The target is a YbaB/EbfC family nucleoid-associated protein from Streptomyces.

Target sequence: MTESLEQRIERAMAELRATQEAVARTEKELRNASYGAVSSDRAVRVTVGPQGELSGLEFLDGKYRRMSPQELAASVLEAAHLARVEMGRNVMRAMAPFTEGNANVPELKGLEVDWMKLFGPEVLEDPDRPAGKRRGAGAPWRDALGEDGED

Starting minibinder sequence: QTYNLRNVKLTADPDGRIWDLEAEADDGTRVRVRTIIDPNDPDKTTKRGRIERGGEVIEIEIEPKLPLHSPSFRALNVILFLQFMLQLLPPQ

The predicted pose of the binder on its target:
Amino acid sequence: MTESLEQRIERAMAELRATQEAVARTEKELRNASYGAVSSDRAVRVTVGPQGELSGLEFLDGKYRRMSPQELAASVLEAAHLARVEMGRNVMRAMAPFTEGNANVPELKGLEVDWMKLFGPEVLEDPDRPAGKRRGAGAPWRDALGEDGED
Amino acid sequence: QTYNLRNVKLTADPDGRIWDLEAEADDGTRVRVRTIIDPNDPDKTTKRGRIERGGEVIEIEIEPKLPLHSPSFRALNVILFLQFMLQLLPPQ
């Protein structure tokens, strides 16, 4: 039997409430997370925080003693990049419940969200930080929607 | 049901407190949603939505407790609210 309008609205409201509570919980969890990676030469471990900021740097097994400053710098930058990739993977995993369709959600074409762009490391910024303007770059959320044209 | 959306426009005020999202579908459906974070209680959000198709109009207003701080999560929130509105009209 087909669902009445009232039944449809009631079901959709229950789903919306559950989803919105889950989104808020997920944001809180991601804001408290940190992510680590080791450089491919295994000389350095870097840890990044929720905005991709460096929060830890560890030199492993004394390998820096056999490295030029340029080699060591490259290893640090590589490990930082890998840590930020790991952060992005974990963000995408946490977002999966919100980005995957289900039987009740209409299929939407023309609203395609690049979740990696939306939730990349630089967009998890702490709103309480006295940062002011970060850069002249546009808003990441605008780029993630595949929107173009003029504003 | 499948909606082919066009003219999708997502905007936010400079403080990231007021978000607007609107779209049109090829079947003539028009949907718009707005979320407003209360300036005096950042945990309180007003959500308003309107969807119309032909002569059928549905409007929703709710005030959930929704402590979102990141602009990206606030954008996600308004996108999900638009998806919710699109569930409300019966399939054709």

All structures and binding outcomes described here were computational predictions, and none was measured.

The first step was S72A, in the binder's helix, where the serine lay against target L118 and F119 and hydrogen-bonded to the L118 backbone. The variant ranked about level with the starting design, which remained the incumbent, the best design so far. Alanine kept only the F119 contact, suggesting that the hydroxyl's bond was dispensable or was offset by small adjustments nearby.

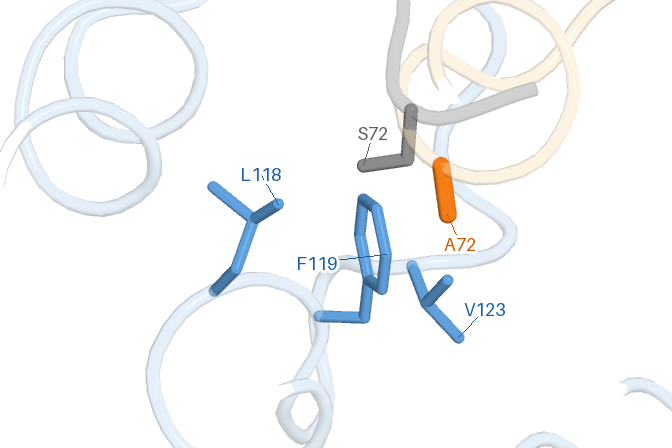
S72A beside target L118 and F119, with the old side chain gray, the new one orange and target residues blue. Only one of the repeated predictions is pictured each time, with dashes for its possible hydrogen bonds; the text goes by what most predictions agree on, which may be fewer bonds.

Further along the helix, N77S replaced an asparagine that only grazed target Q20. Predicted binding was essentially unchanged, and the asparagine stayed. Serine hydrogen-bonded to Q20 through both backbone and side chain, while binder I62 lost touch with target M13. A new hydrogen bond may earn little when both partners must give up bonds to water.

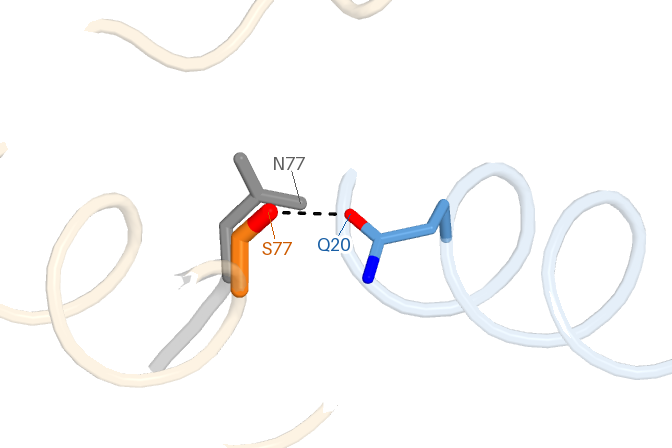
N77S shown with target Q20.

L76Y altered a helix leucine that sat among target V23, F98, W115 and F119. The modelled interface neither improved nor deteriorated, so the incumbent stood. Tyrosine retained those partners, reached target L118 and hydrogen-bonded to the F98 backbone. This hydrophobic patch apparently had room for a ring without rewarding the extra bulk.

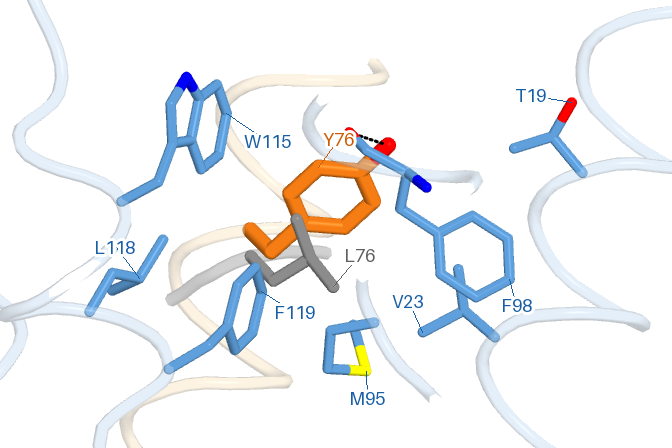
L76Y among target V23, F98, W115, L118 and F119.

Two loop substitutions, H69R and L89F, came together. H69 had rested on target E27 and bonded to it through its own backbone, while L89 skimmed target R8. The pair left the ranking about where it was and was not kept. Arginine preserved the backbone bond, which needs no particular side chain, and phenylalanine found no stable partner.

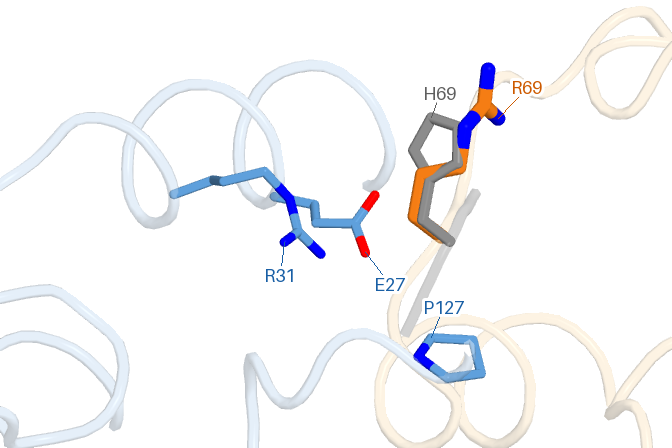
H69R with target E27, R31 and P127.

The next step combined W19Y, in the third strand, with L82I, in the helix. The tryptophan had leaned on target W141, and the leucine had brushed target L111. The result was a predicted loss, and both were discarded. Neither new residue held a steady contact, the binder shifted, and its Q1 and T2 lost their hydrogen bonds to target E107. The smaller ring or the branched isoleucine may have unseated the binder, but their effects could not be separated.

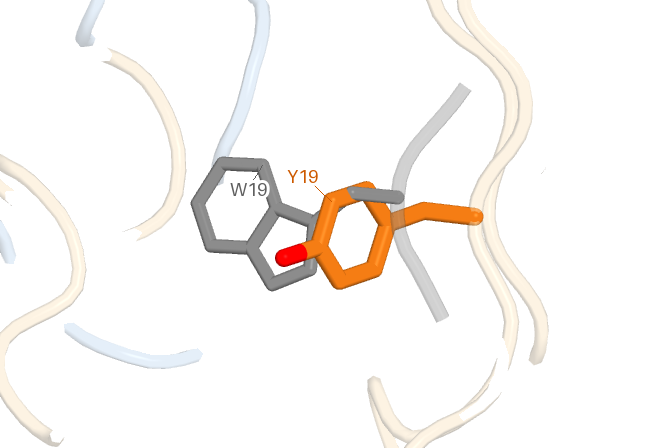
W19Y in superimposed binders, with no target residue near enough to draw.

L76E returned to the helix leucine surrounded by target V23, F98, W115 and F119. This variant ranked far lower and was rejected. The binder could no longer be placed on the target with confidence. Since tyrosine had been tolerated, the likely problem was charge: burying a carboxylate among hydrophobic side chains strips away its water and offers nothing in return.

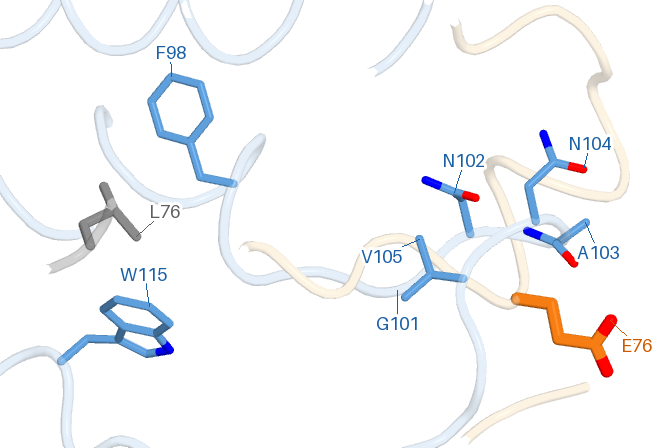
L76E drawn alongside target F98, N104, V105 and W115.

F73A removed a helix ring that touched target V23, T26, E27, L30, M95 and F119. The substitution was predicted to boost binding, and the variant became the incumbent. Alanine made only a backbone hydrogen bond to target Q20. Elsewhere, binder A12 gained a backbone bond to target R142, and binder P64 and L66 met target M13 and R17, although binder L68 lost its contacts. Perhaps the ring had kept other parts of the binder from settling; a residue with many neighbours is not necessarily a helpful one.

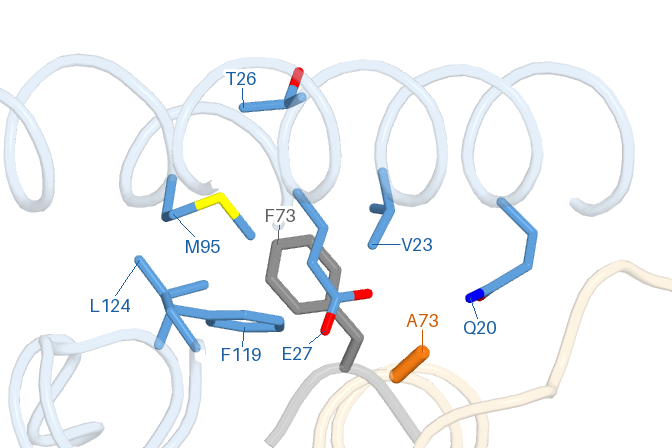
F73A with target Q20, V23, T26, E27, M95 and F119.

On this new background, R32K changed a fourth-strand arginine that had no lasting contact with the target. Predicted binding held steady, and the incumbent was retained. Lysine made no contact either, as might be expected of a charge-preserving swap away from the interface.

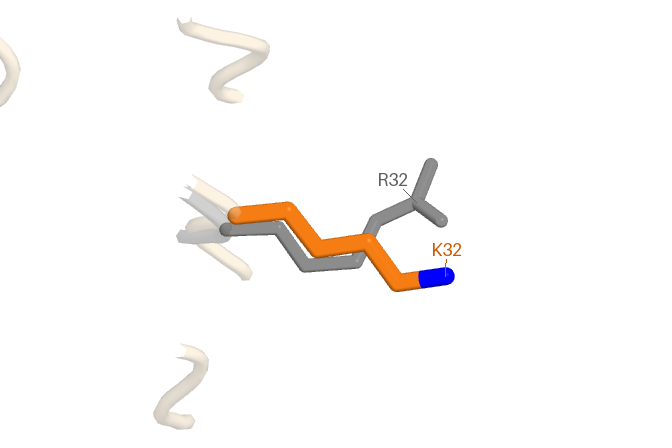
R32K, with no target residue close enough to show.

Y3I and Q87R were tried jointly. In the first strand, Y3 touched target P106 and paired its backbone with target E107 and K109; in the helix, Q87 lay against target A12, V105 and P106. The modelled interface deteriorated, and neither was carried forward. Isoleucine kept the tyrosine's contacts. Arginine formed a salt bridge with target E15 and bonded to the target N104 backbone, but also approached the positive charge of target R11. That repulsion, or binder T2 losing its hold on E107, may have outweighed the new bonds.

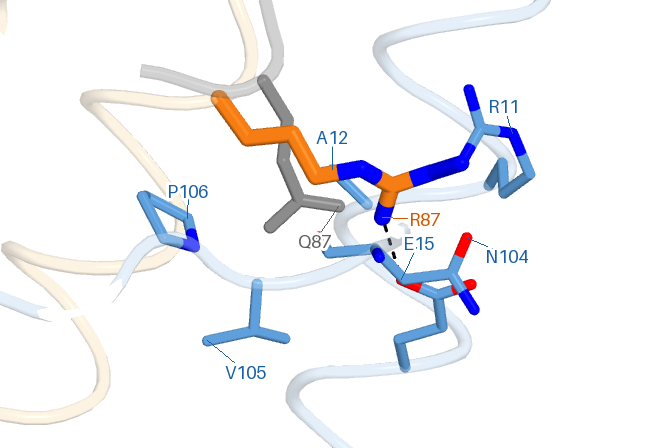
Q87R amid target R11, A12, E15 and N104.

L10K changed a second-strand leucine that rested against target W141 and L145. It ranked lower, so leucine remained. Lysine kept both partners and added hydrogen bonds to the backbones of target L145 and G146, yet binder loop residues P64, L66 and P67 lost contacts with the target's first helix. A charged group may have been a poor trade beside these hydrophobic residues.

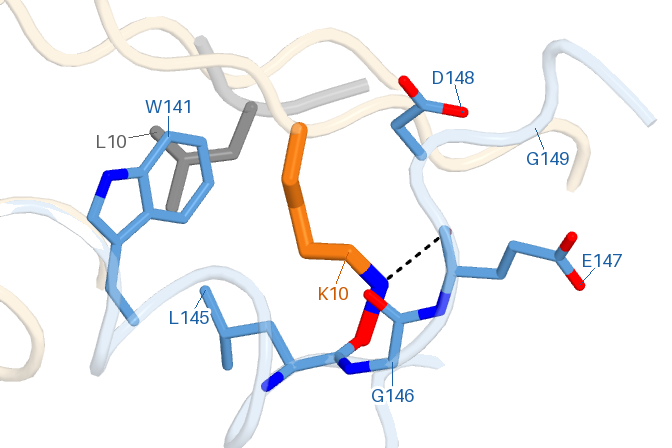
L10K next to target W141, L145 and G146.

In the first strand, T2H replaced a threonine that hydrogen-bonded to target E107 and touched both E107 and K109. This was predicted to diminish binding and was dropped. Histidine still touched both residues but lacked the hydrogen bond. Threonine probably suited the site because it favors strand geometry and held its hydroxyl within reach of the glutamate.

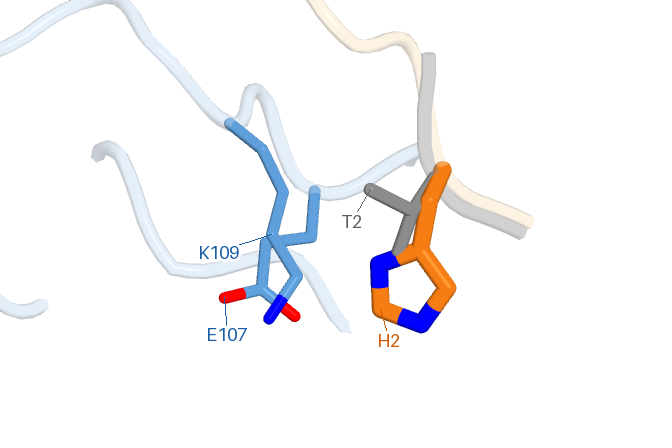
T2H opposite target E107 and K109.

L5Y was then coupled with L82P. Binder L5, in the first strand, and L82, in the helix, both contacted target L108, and L5 also paired its backbone with target K109. A large predicted loss followed, leaving the incumbent in place. No reliable arrangement of the complex emerged. Proline lacks the amide hydrogen that a helix needs and was a natural suspect, though tyrosine could also have crowded the strand pairing.

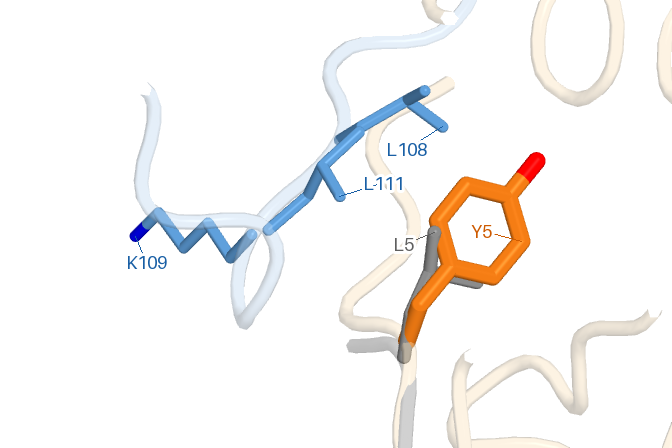
L5Y drawn alongside target L108, K109 and L111.

T2Y revisited the threonine bonded to target E107, together with K9H at a second-strand lysine that just reached target G149. The variant ranked lower and was set aside. Tyrosine lay against E107 and K109 without the hydrogen bond, and histidine only brushed target E147. The resemblance to T2H pointed to the missing threonine, although a contribution from K9H could not be excluded.

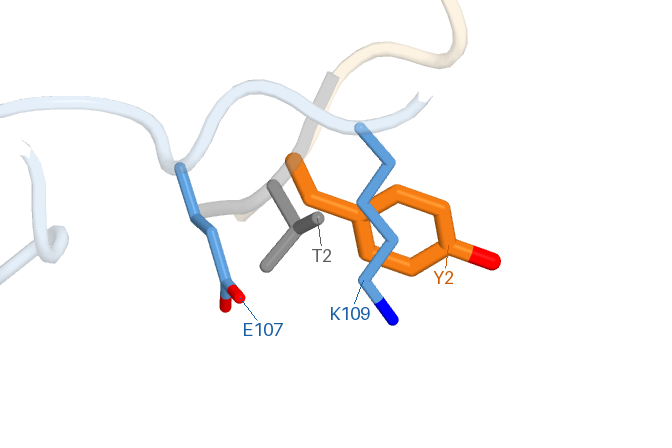
T2Y beside target E107 and K109.

Another step joined K47R, in the fifth strand, with L80F, in the helix. The lysine had made glancing contact with target L16, while the leucine sat on target L16 and T19. The modelled interface deteriorated sharply, and both were rejected. Arginine bonded to target Q20 and phenylalanine reached target T19, V23 and F98, but the binder moved and its Q1 and T2 lost their bonds to target E107. Added bulk may have levered the first strand out of position.

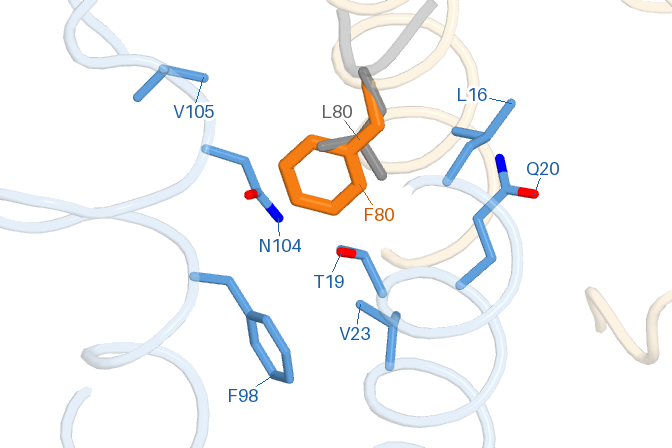
L80F among target L16, T19, V23 and F98.

T46I and L76V followed. T46, in the fifth strand, had no steady partner, while L76 now touched target V23, W115 and F119. The pair brought a predicted gain and joined F73A in the incumbent. Isoleucine stayed off the target, and valine nestled against target M95 and W115. The binder repositioned, with its W19 moving from target W141 to L118 and its L68 regaining target V23 and A24. A smaller hydrophobic residue may have allowed a closer fit, or isoleucine may have steadied its strand; neither was tested alone.

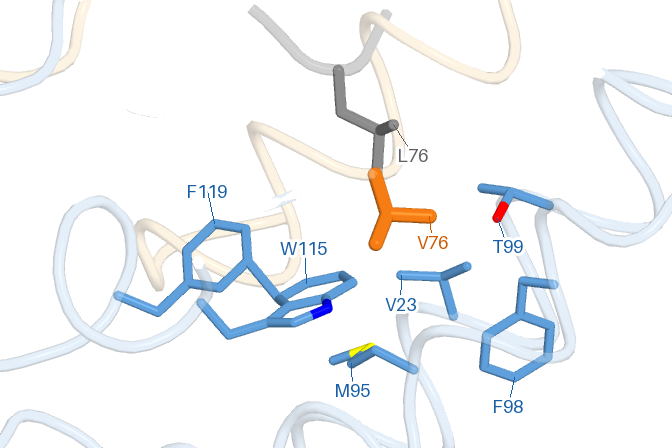
L76V with target V23, M95, W115 and F119.

T11S was paired with S72F. In the second strand, T11 contacted target R142, while S72 in the helix lay at the fringe of target V91, M95, W115 and F119. Together they were predicted to diminish binding and were not adopted. The new serine lost R142. Phenylalanine pressed against target E27, M95, W115 and F119, but binder L80 and Q83 let go of target T99. Alanine had earlier been neutral at position 72, so the ring may have displaced the helix, though T11S could also have been responsible.

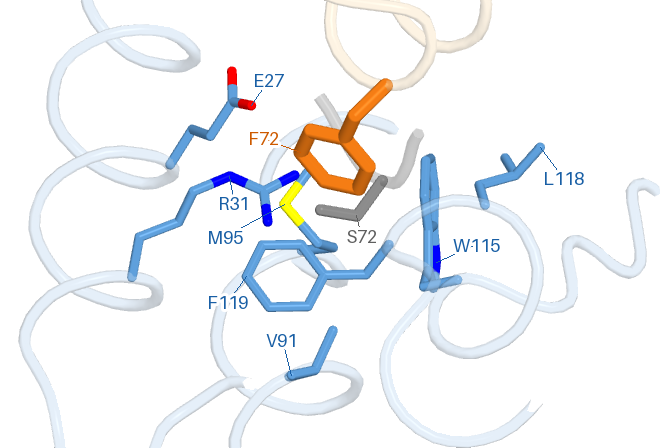
S72F facing target E27, M95, W115 and F119.

R74Q and L82F both fell in the helix, where R74 had no stable target contact and L82 touched target L108. The ranking hardly moved, and the incumbent stood. Glutamine remained unengaged and phenylalanine kept the L108 contact, while contacts elsewhere were both gained and lost. Position 82 seemed able to accept a larger hydrophobic residue compatible with a helix.

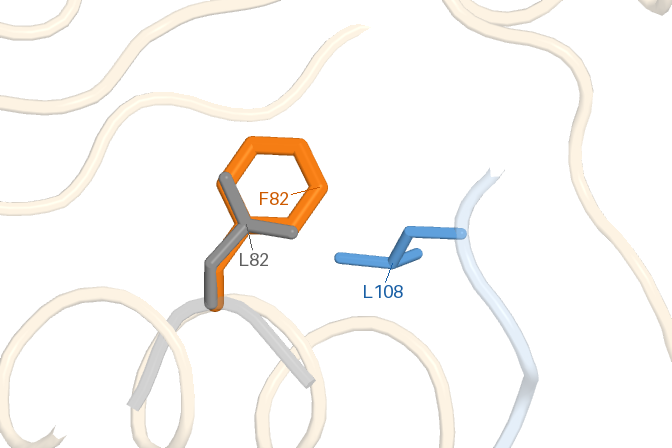
L82F beside target L108.

I51V shortened a fifth-strand isoleucine that made no persistent contact with the target. Predicted binding stayed about the same, and the substitution was not kept. Valine was likewise unengaged, so one carbon fewer presumably mattered little there.

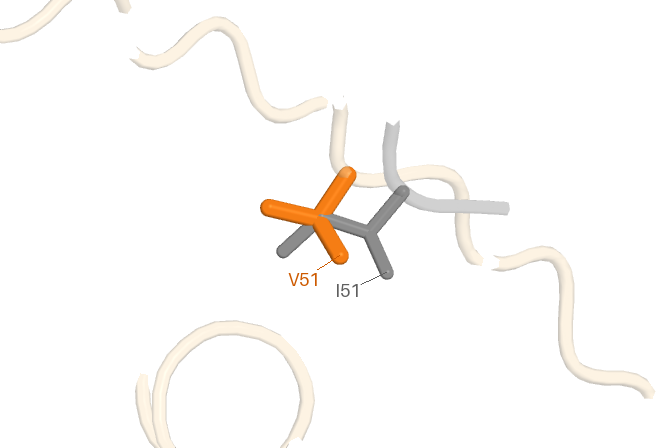
I51V, with no target residue within drawing range.

The best design overall carried T46I, F73A and L76V. It ranked far higher than the starting design, and its interface was predicted with confidence.

Final minibinder sequence: QTYNLRNVKLTADPDGRIWDLEAEADDGTRVRVRTIIDPNDPDKTIKRGRIERGGEVIEIEIEPKLPLHSPSARAVNVILFLQFMLQLLPPQ

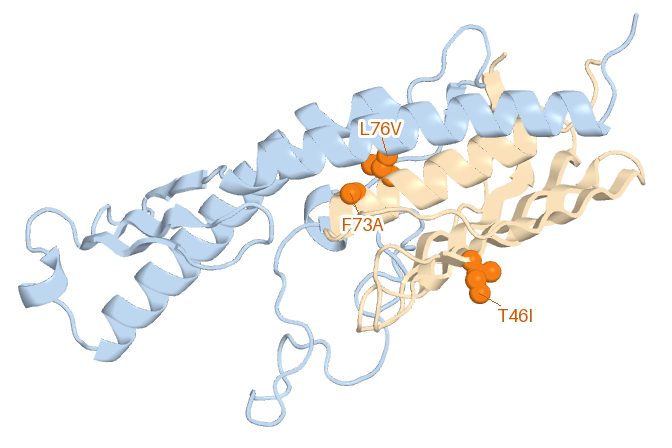
The whole final complex, with the target pale blue, the binder pale orange and the side chains of T46I, F73A and L76V as orange spheres.

Taken together, the predictions favored a binder whose Q1, Y3 and L5 paired backbone to backbone with the target strand at E107 and K109. At binder position 2 they preferred threonine, hydrogen-bonded to E107, over either ring tried. Binder residues 10 to 14 held the target's loop around W141, R142 and L145, with leucine preferred to lysine at position 10.

Along the binder's helix, the predictions favored hydrophobic side chains of fitting size: a small alanine at 73, an uncharged residue at 76 facing target M95 and W115 (valine, alongside I46, in the best design), leucine at 80, and leucine or phenylalanine at 82 against target L108. Binder F84 and L88, never varied, covered target I9, A12, M13 and L16, while binder S70, N77 and Q83 supplied hydrogen bonds.

The clearest thing to avoid was a negative charge at position 76. Proline in the helix, tyrosine at 5 or 19, phenylalanine at 72 or 80, and arginine at 87 near target R11 also accompanied predicted losses, though each came with a second substitution. New local contacts often came at the expense of distant ones, and the predictions favored side chains that let the strand, helix and loops engage the target together.